User: An arginine on a helix of this target, a DNA-binding MarR family transcriptional regulator from Sphingomonadaceae, is modelled against both a loop and a helix of a 79-residue minibinder.

The target is: MMKEGKELSSLLGYQLQMFQLAAQSLAREALARHDISPARVTALLLIRANQGCTQTALGEVLSVNRSSAMKLVNYLEGRGFVKREAGADLRANALQLTAEGERMVDEFFAALKRADAKMQAALTPEEGEMLIALLAKARTGVE

The starting binder is: MSLFEEVKNALKEDYEKRSKVVDEIPDPSHRKLGKHIVNYFRVVYELVEKSSEEDWSDSELQEILQDIETKVFFFKRMQ

What does the binder swap L47Y do?

Model: Every structure and change in binding here comes from computer prediction, with nothing measured at the bench. L47, on binder helix 2, rests against target D35 and S37. Tyrosine brings a large predicted loss, so the starting design remains the incumbent, the best so far. The variant has no reliable placement, perhaps because this design cannot accommodate the bigger ring.

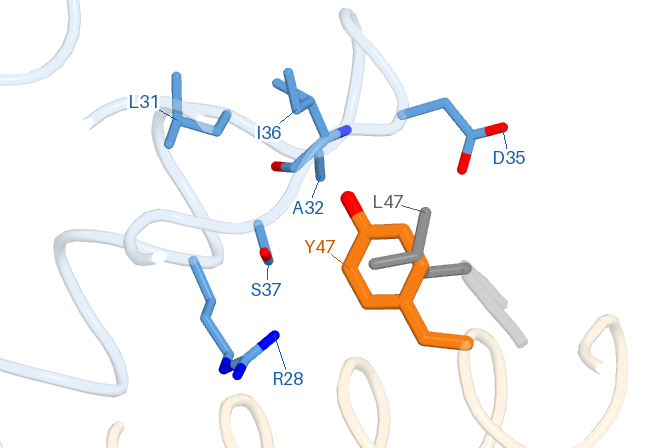
L47Y near target R28, A32, D35 and S37, with the old side chain gray, the new one orange and target residues blue. In every panel, a dashed line is a polar contact in that particular model; the discussion ignores those that don't recur across predictions.

User: What about S59V, on binder helix 3?

Model: S59 only grazes target V64 and S68. With valine, computed binding goes down, and the swap is dropped. The docking is uncertain, but valine branches close to the backbone and may crowd this spot or suit the helix poorly.

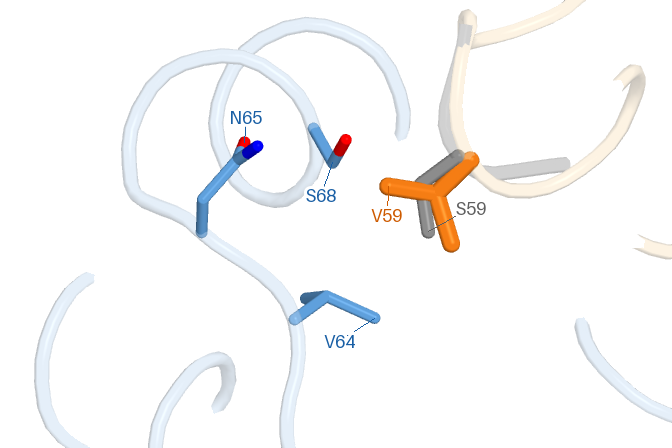
S59V overlaid on the incumbent's pose, beside target V64, N65 and S68.

User: And L33S, on helix 2?

Model: L33 lies against target L21 and A22. The variant is predicted to bind far more weakly, so leucine stays. No dependable complex emerges. A small polar serine probably leaves this nonpolar patch of the target helix uncovered.

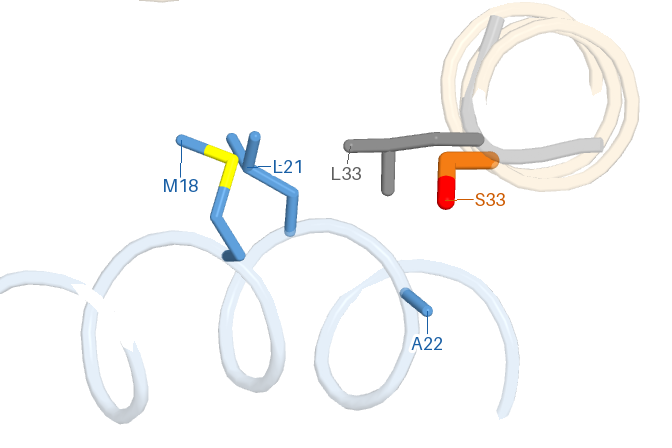
L33S superimposed on the incumbent's pose, with target M18, L21 and A22.

User: How does F74L fare?

Model: F74, on helix 3, presses against target Q17, M18 and L21. Leucine is predicted to be very damaging and is not kept. The binder's position becomes unclear. Since leucine is also hydrophobic, the patch seems to need the reach or flat face of a ring.

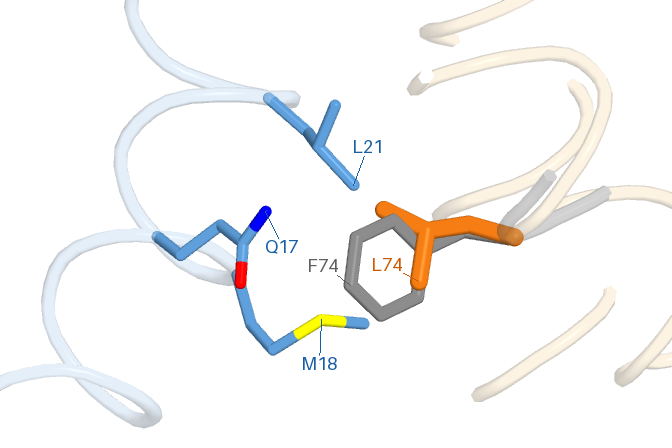
F74L beside target Q17, M18 and L21.

User: What about F74Y at the same position?

Model: This replaces the same phenylalanine on target Q17, M18 and L21. It gives a predicted gain and becomes the incumbent. Tyrosine touches the same residues, consistent with a preference for an aromatic ring, though the contacts do not explain what its hydroxyl adds.

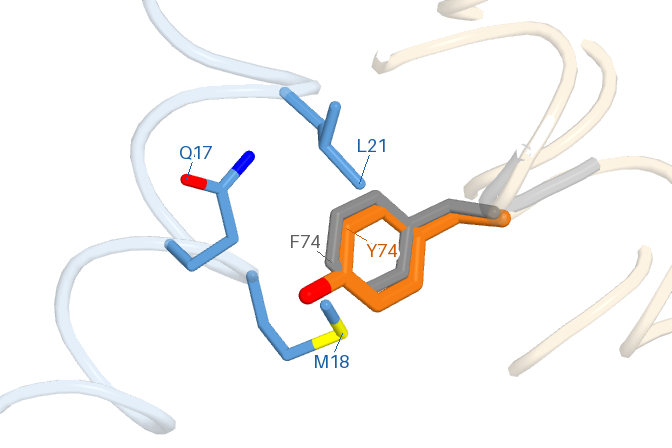
F74Y beside target Q17, M18 and L21.

User: What happens with S57A?

Model: S57, in the loop between binder helices 2 and 3, touches target S68 and K71. Computed binding goes up, and alanine is carried forward. A57 keeps only the S68 contact, while binder S59 now settles against target V64 and hydrogen-bonds to S68. Removing the hydroxyl may let this stretch seat more closely.

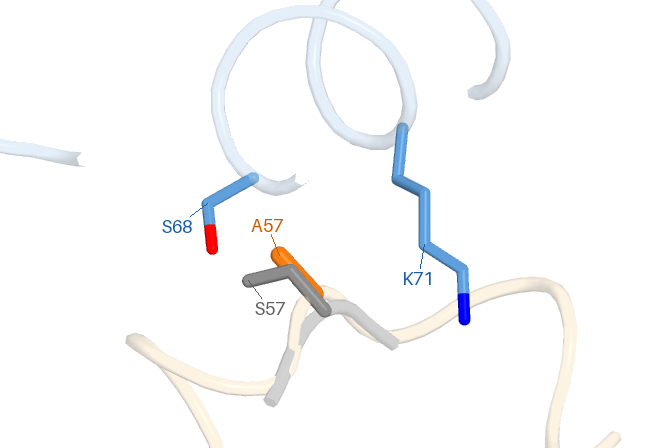
S57A with target S68 and K71.

User: And its neighbour, with W56V?

Model: W56 leans on target R40 and has a backbone hydrogen bond with target K71. The variant is predicted to bind more weakly, so tryptophan stays. Valine hardly reaches either residue, and packing is also lost between binder D55 and target Y75 and between binder H36 and target S25. The bulky indole may help position the loop and the rest of the binder.

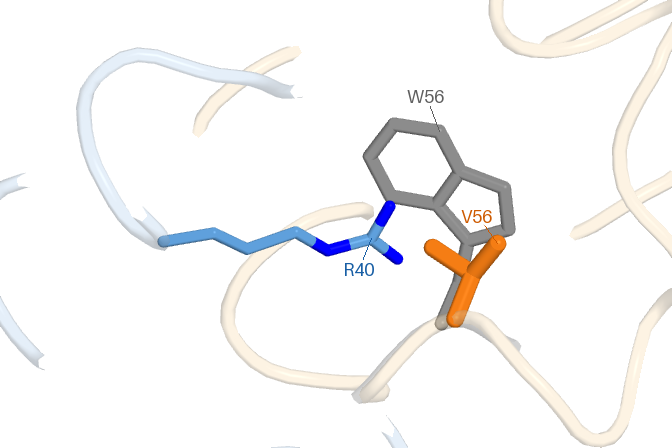
W56V next to target R40.

User: What does Y40L do?

Model: Binder Y40, on helix 2, lies against target Q24 and R28. Computed binding falls steeply, and the incumbent stands. There is no trustworthy arrangement to inspect, but a broad aromatic face probably suits glutamine and arginine side chains better than a branched aliphatic one does.

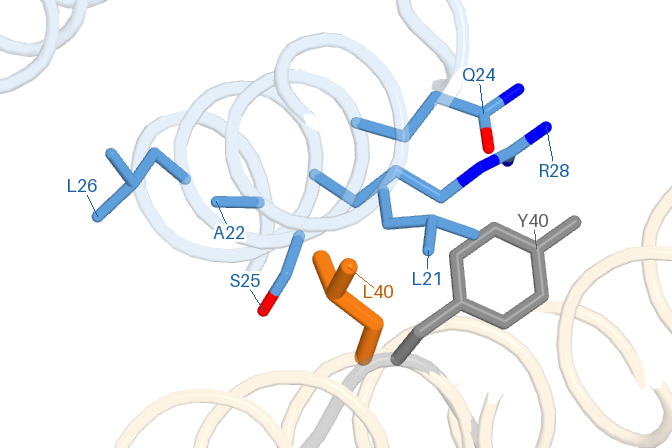
Y40L overlaid on the incumbent's pose, near target Q24, S25 and R28.

User: How about M78F, near the end of helix 3?

Model: M78 has no consistent contact with the target. Phenylalanine is predicted to be advantageous and joins the incumbent. Its ring meets target M18 and L21, and binder I37 now reaches L21 too. A rigid ring likely covers this hydrophobic patch more steadily than flexible methionine.

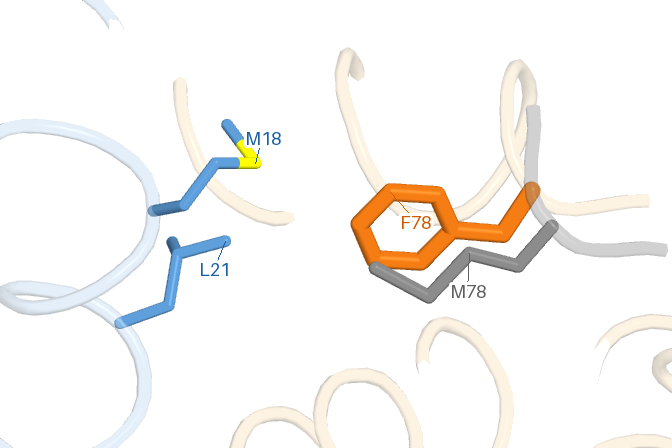
M78F with target M18 and L21.

User: What comes of E60Q?

Model: E60, on helix 3, forms a salt bridge with target R40. The result is a large predicted loss, so glutamate is retained. The variant cannot be placed with confidence. Glutamine has nearly the same shape without the charge, which points to the charge pairing as the important feature.

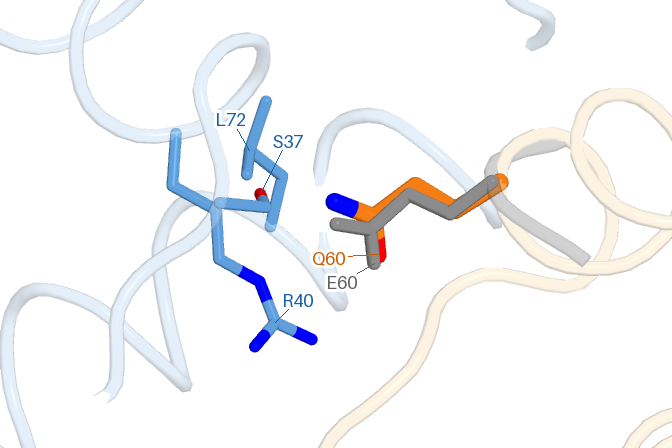
E60Q superimposed on the incumbent's pose, with target S37, R40 and L72.

User: And H36Y, on helix 2?

Model: H36 contacts target A22, S25 and L26, with a backbone hydrogen bond to S25. Tyrosine is predicted to be tolerated, with binding about unchanged, and the incumbent keeps histidine. The same contacts persist, suggesting that either ring can cover this surface.

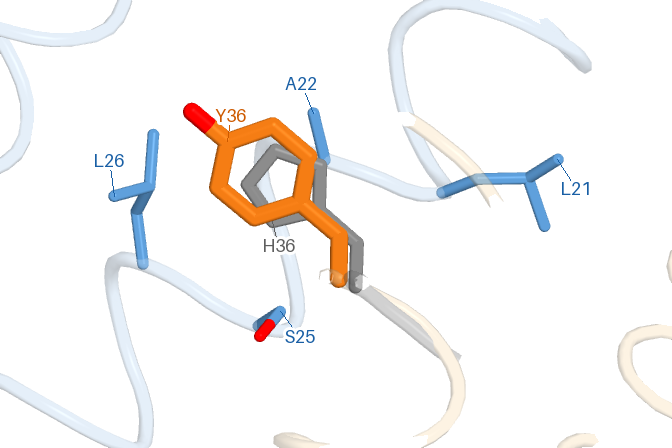
H36Y among target L21, A22, S25 and L26.

User: What does the trial of D55M show?

Model: D55, in the binder loop, has a backbone hydrogen bond with target R40 and touches target Y75. With methionine the design is predicted to bind much more weakly, and the swap is discarded. No clear binding geometry remains. Aspartate may shape the loop, and its negative charge may suit the nearby arginine.

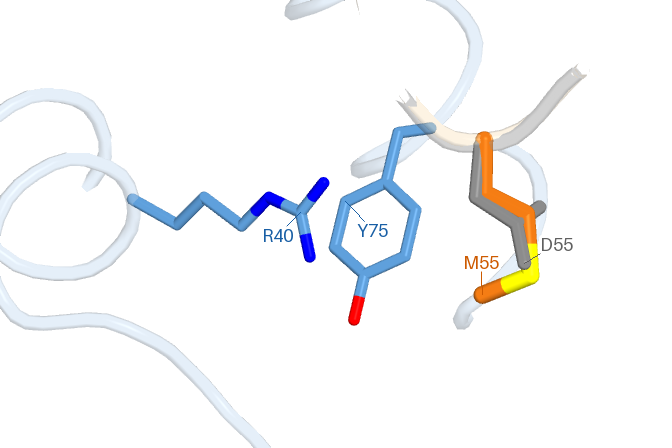
D55M overlaid on the incumbent's pose, beside target R40 and Y75.

User: Does W56E change anything?

Model: It replaces the tryptophan that rests on target R40 and shares a backbone hydrogen bond with target K71. Computed binding drops sharply, so W56 stays. The complex is too uncertain to give contacts. Glutamate could in principle pair with either basic residue, but together with the valine result, this suggests the position needs a large packing surface.

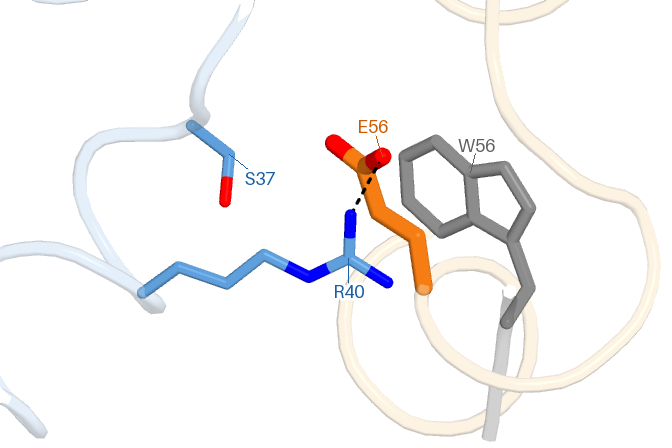
W56E near target S37 and R40.

User: What about L47Y+S59A+R77A together?

Model: In the incumbent, L47 touches target D35 and S37, S59 touches target V64 and hydrogen-bonds to S68, and R77 on helix 3 has no lasting target contact. The combination is predicted to bind more tightly, and all three swaps are kept.

Y47 spreads over target D35, I36 and S37 and hydrogen-bonds to R40. A59 gives up serine's side-chain bond but retains V64 and a backbone hydrogen bond with S68. A77 makes no steady contact, and binder Y74 slips off target L21. Tyrosine's added contacts look useful, yet L47Y alone is a large predicted loss in the starting design. Its effect may depend on the companion swaps or those adopted earlier, and no single swap can take the credit.

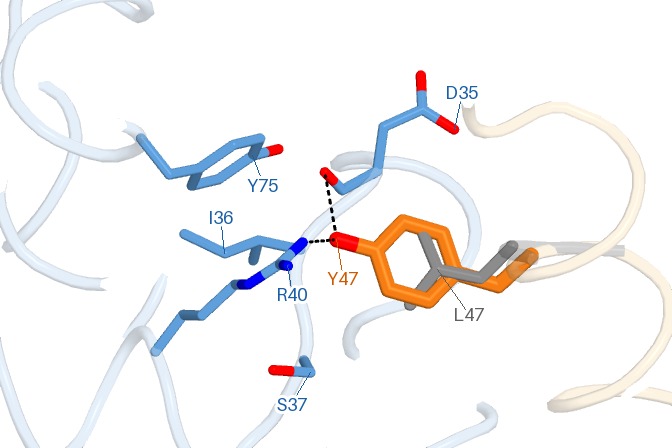
L47Y with target D35, I36, S37, R40 and Y75.

User: How does W56V fare in this new background?

Model: W56 still lies on target R40, with its backbone hydrogen bond to target K71. Valine is again predicted to be damaging and is left out. It preserves the backbone bond but loses the R40 packing. Binder A57 gains contact with target K71 and binder E60 hydrogen-bonds to target S37, apparently without making up for the missing indole.

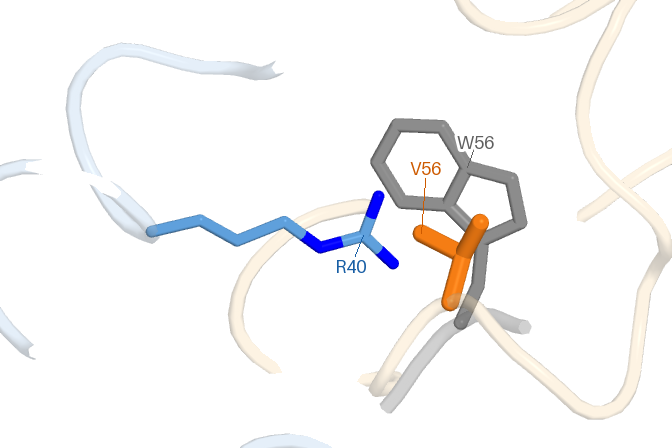
W56V beside target R40.

User: And D27N+K71M, both on the binder?

Model: D27, in the loop before helix 2, touches target M1, while binder K71, on helix 3, hydrogen-bonds to target Q24. The pair yields a predicted gain and makes the new incumbent.

N27 hydrogen-bonds to the backbone of target M2, and M71 lies against Q24. Binder Y40 gains packing and a backbone hydrogen bond with target S25 as binder H36 loses both. Binder Y47 reaches target A32, and binder I37 leaves target L21. Asparagine can donate a hydrogen bond where aspartate cannot, and methionine packs without burying a charge. Either could help, but this trial does not separate them.

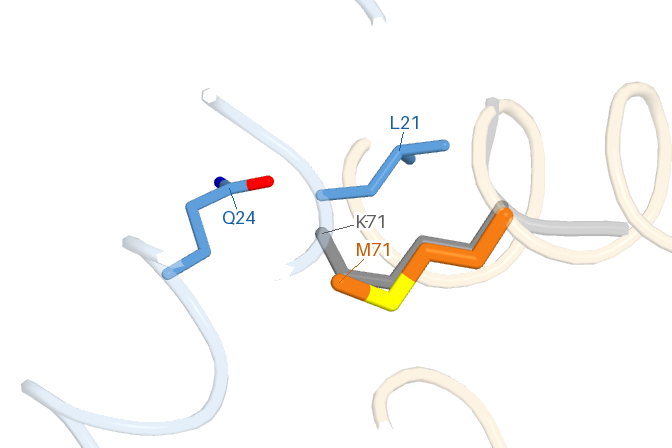
K71M with target L21 and Q24.

User: What does Y47K do?

Model: Y47 now covers target A32, D35, I36 and S37, hydrogen-bonding to R40 and to the backbone of D35 and I36. Lysine is predicted to be severely damaging, so tyrosine remains. The variant finds no convincing fit. It lacks the ring and hydroxyl, and its positive charge may be repelled by target R40.

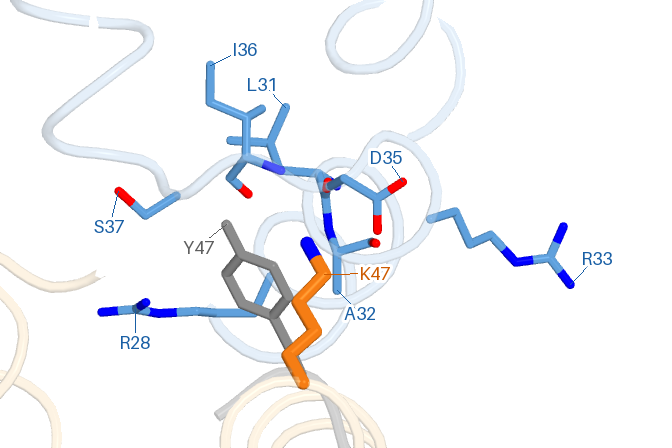
Y47K overlaid on the incumbent's pose, near target A32, D35, I36 and S37.

User: Which design comes out best overall?

Model: The incumbent, carrying D27N+L47Y+S57A+S59A+K71M+F74Y+R77A+M78F, is predicted to bind far more tightly than the start, with a confidently modelled interface.

Its sequence is: MSLFEEVKNALKEDYEKRSKVVDEIPNPSHRKLGKHIVNYFRVVYEYVEKSSEEDWADAELQEILQDIETMVFYFKAFQ

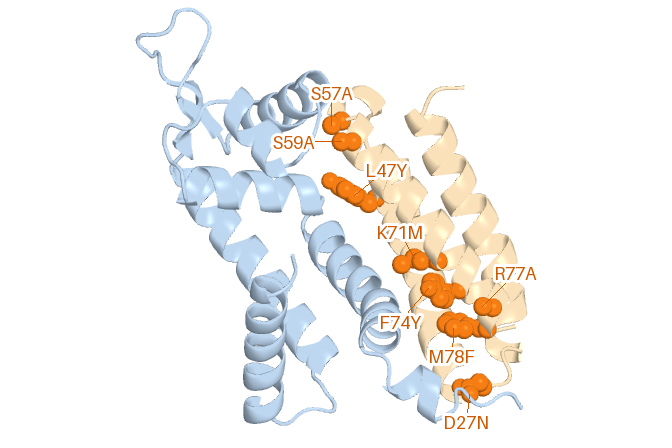
The whole final complex, with the target pale blue, the binder pale orange and side chains that differ from the start as orange spheres.

User: What does this target want from a binder?

Model: The predictions favor broad hydrophobic cover over target M18 and L21, supplied by leucine at binder position 33 and aromatic rings at 74 and 78. Tyrosine does best of the residues tried at 74. Further along that target helix, Q24 and R28 favor tyrosine over leucine at binder position 40, while position 36 accepts histidine or tyrosine.

Around target R40, they favor binder E60 for its salt bridge, D55 in the loop and the large ring of W56. Tyrosine at binder position 47 adds hydrogen bonds there, though it is supported only in the later combination. Near target S68, small side chains suit binder positions 57 and 59. Binder N27 and M71 are favored as a pair.

The predictions argue against removing the rings at binder positions 40, 56 and 74, replacing the acids at 55 and 60 with neutral residues, or placing serine at 33, valine at 59 or lysine at 47.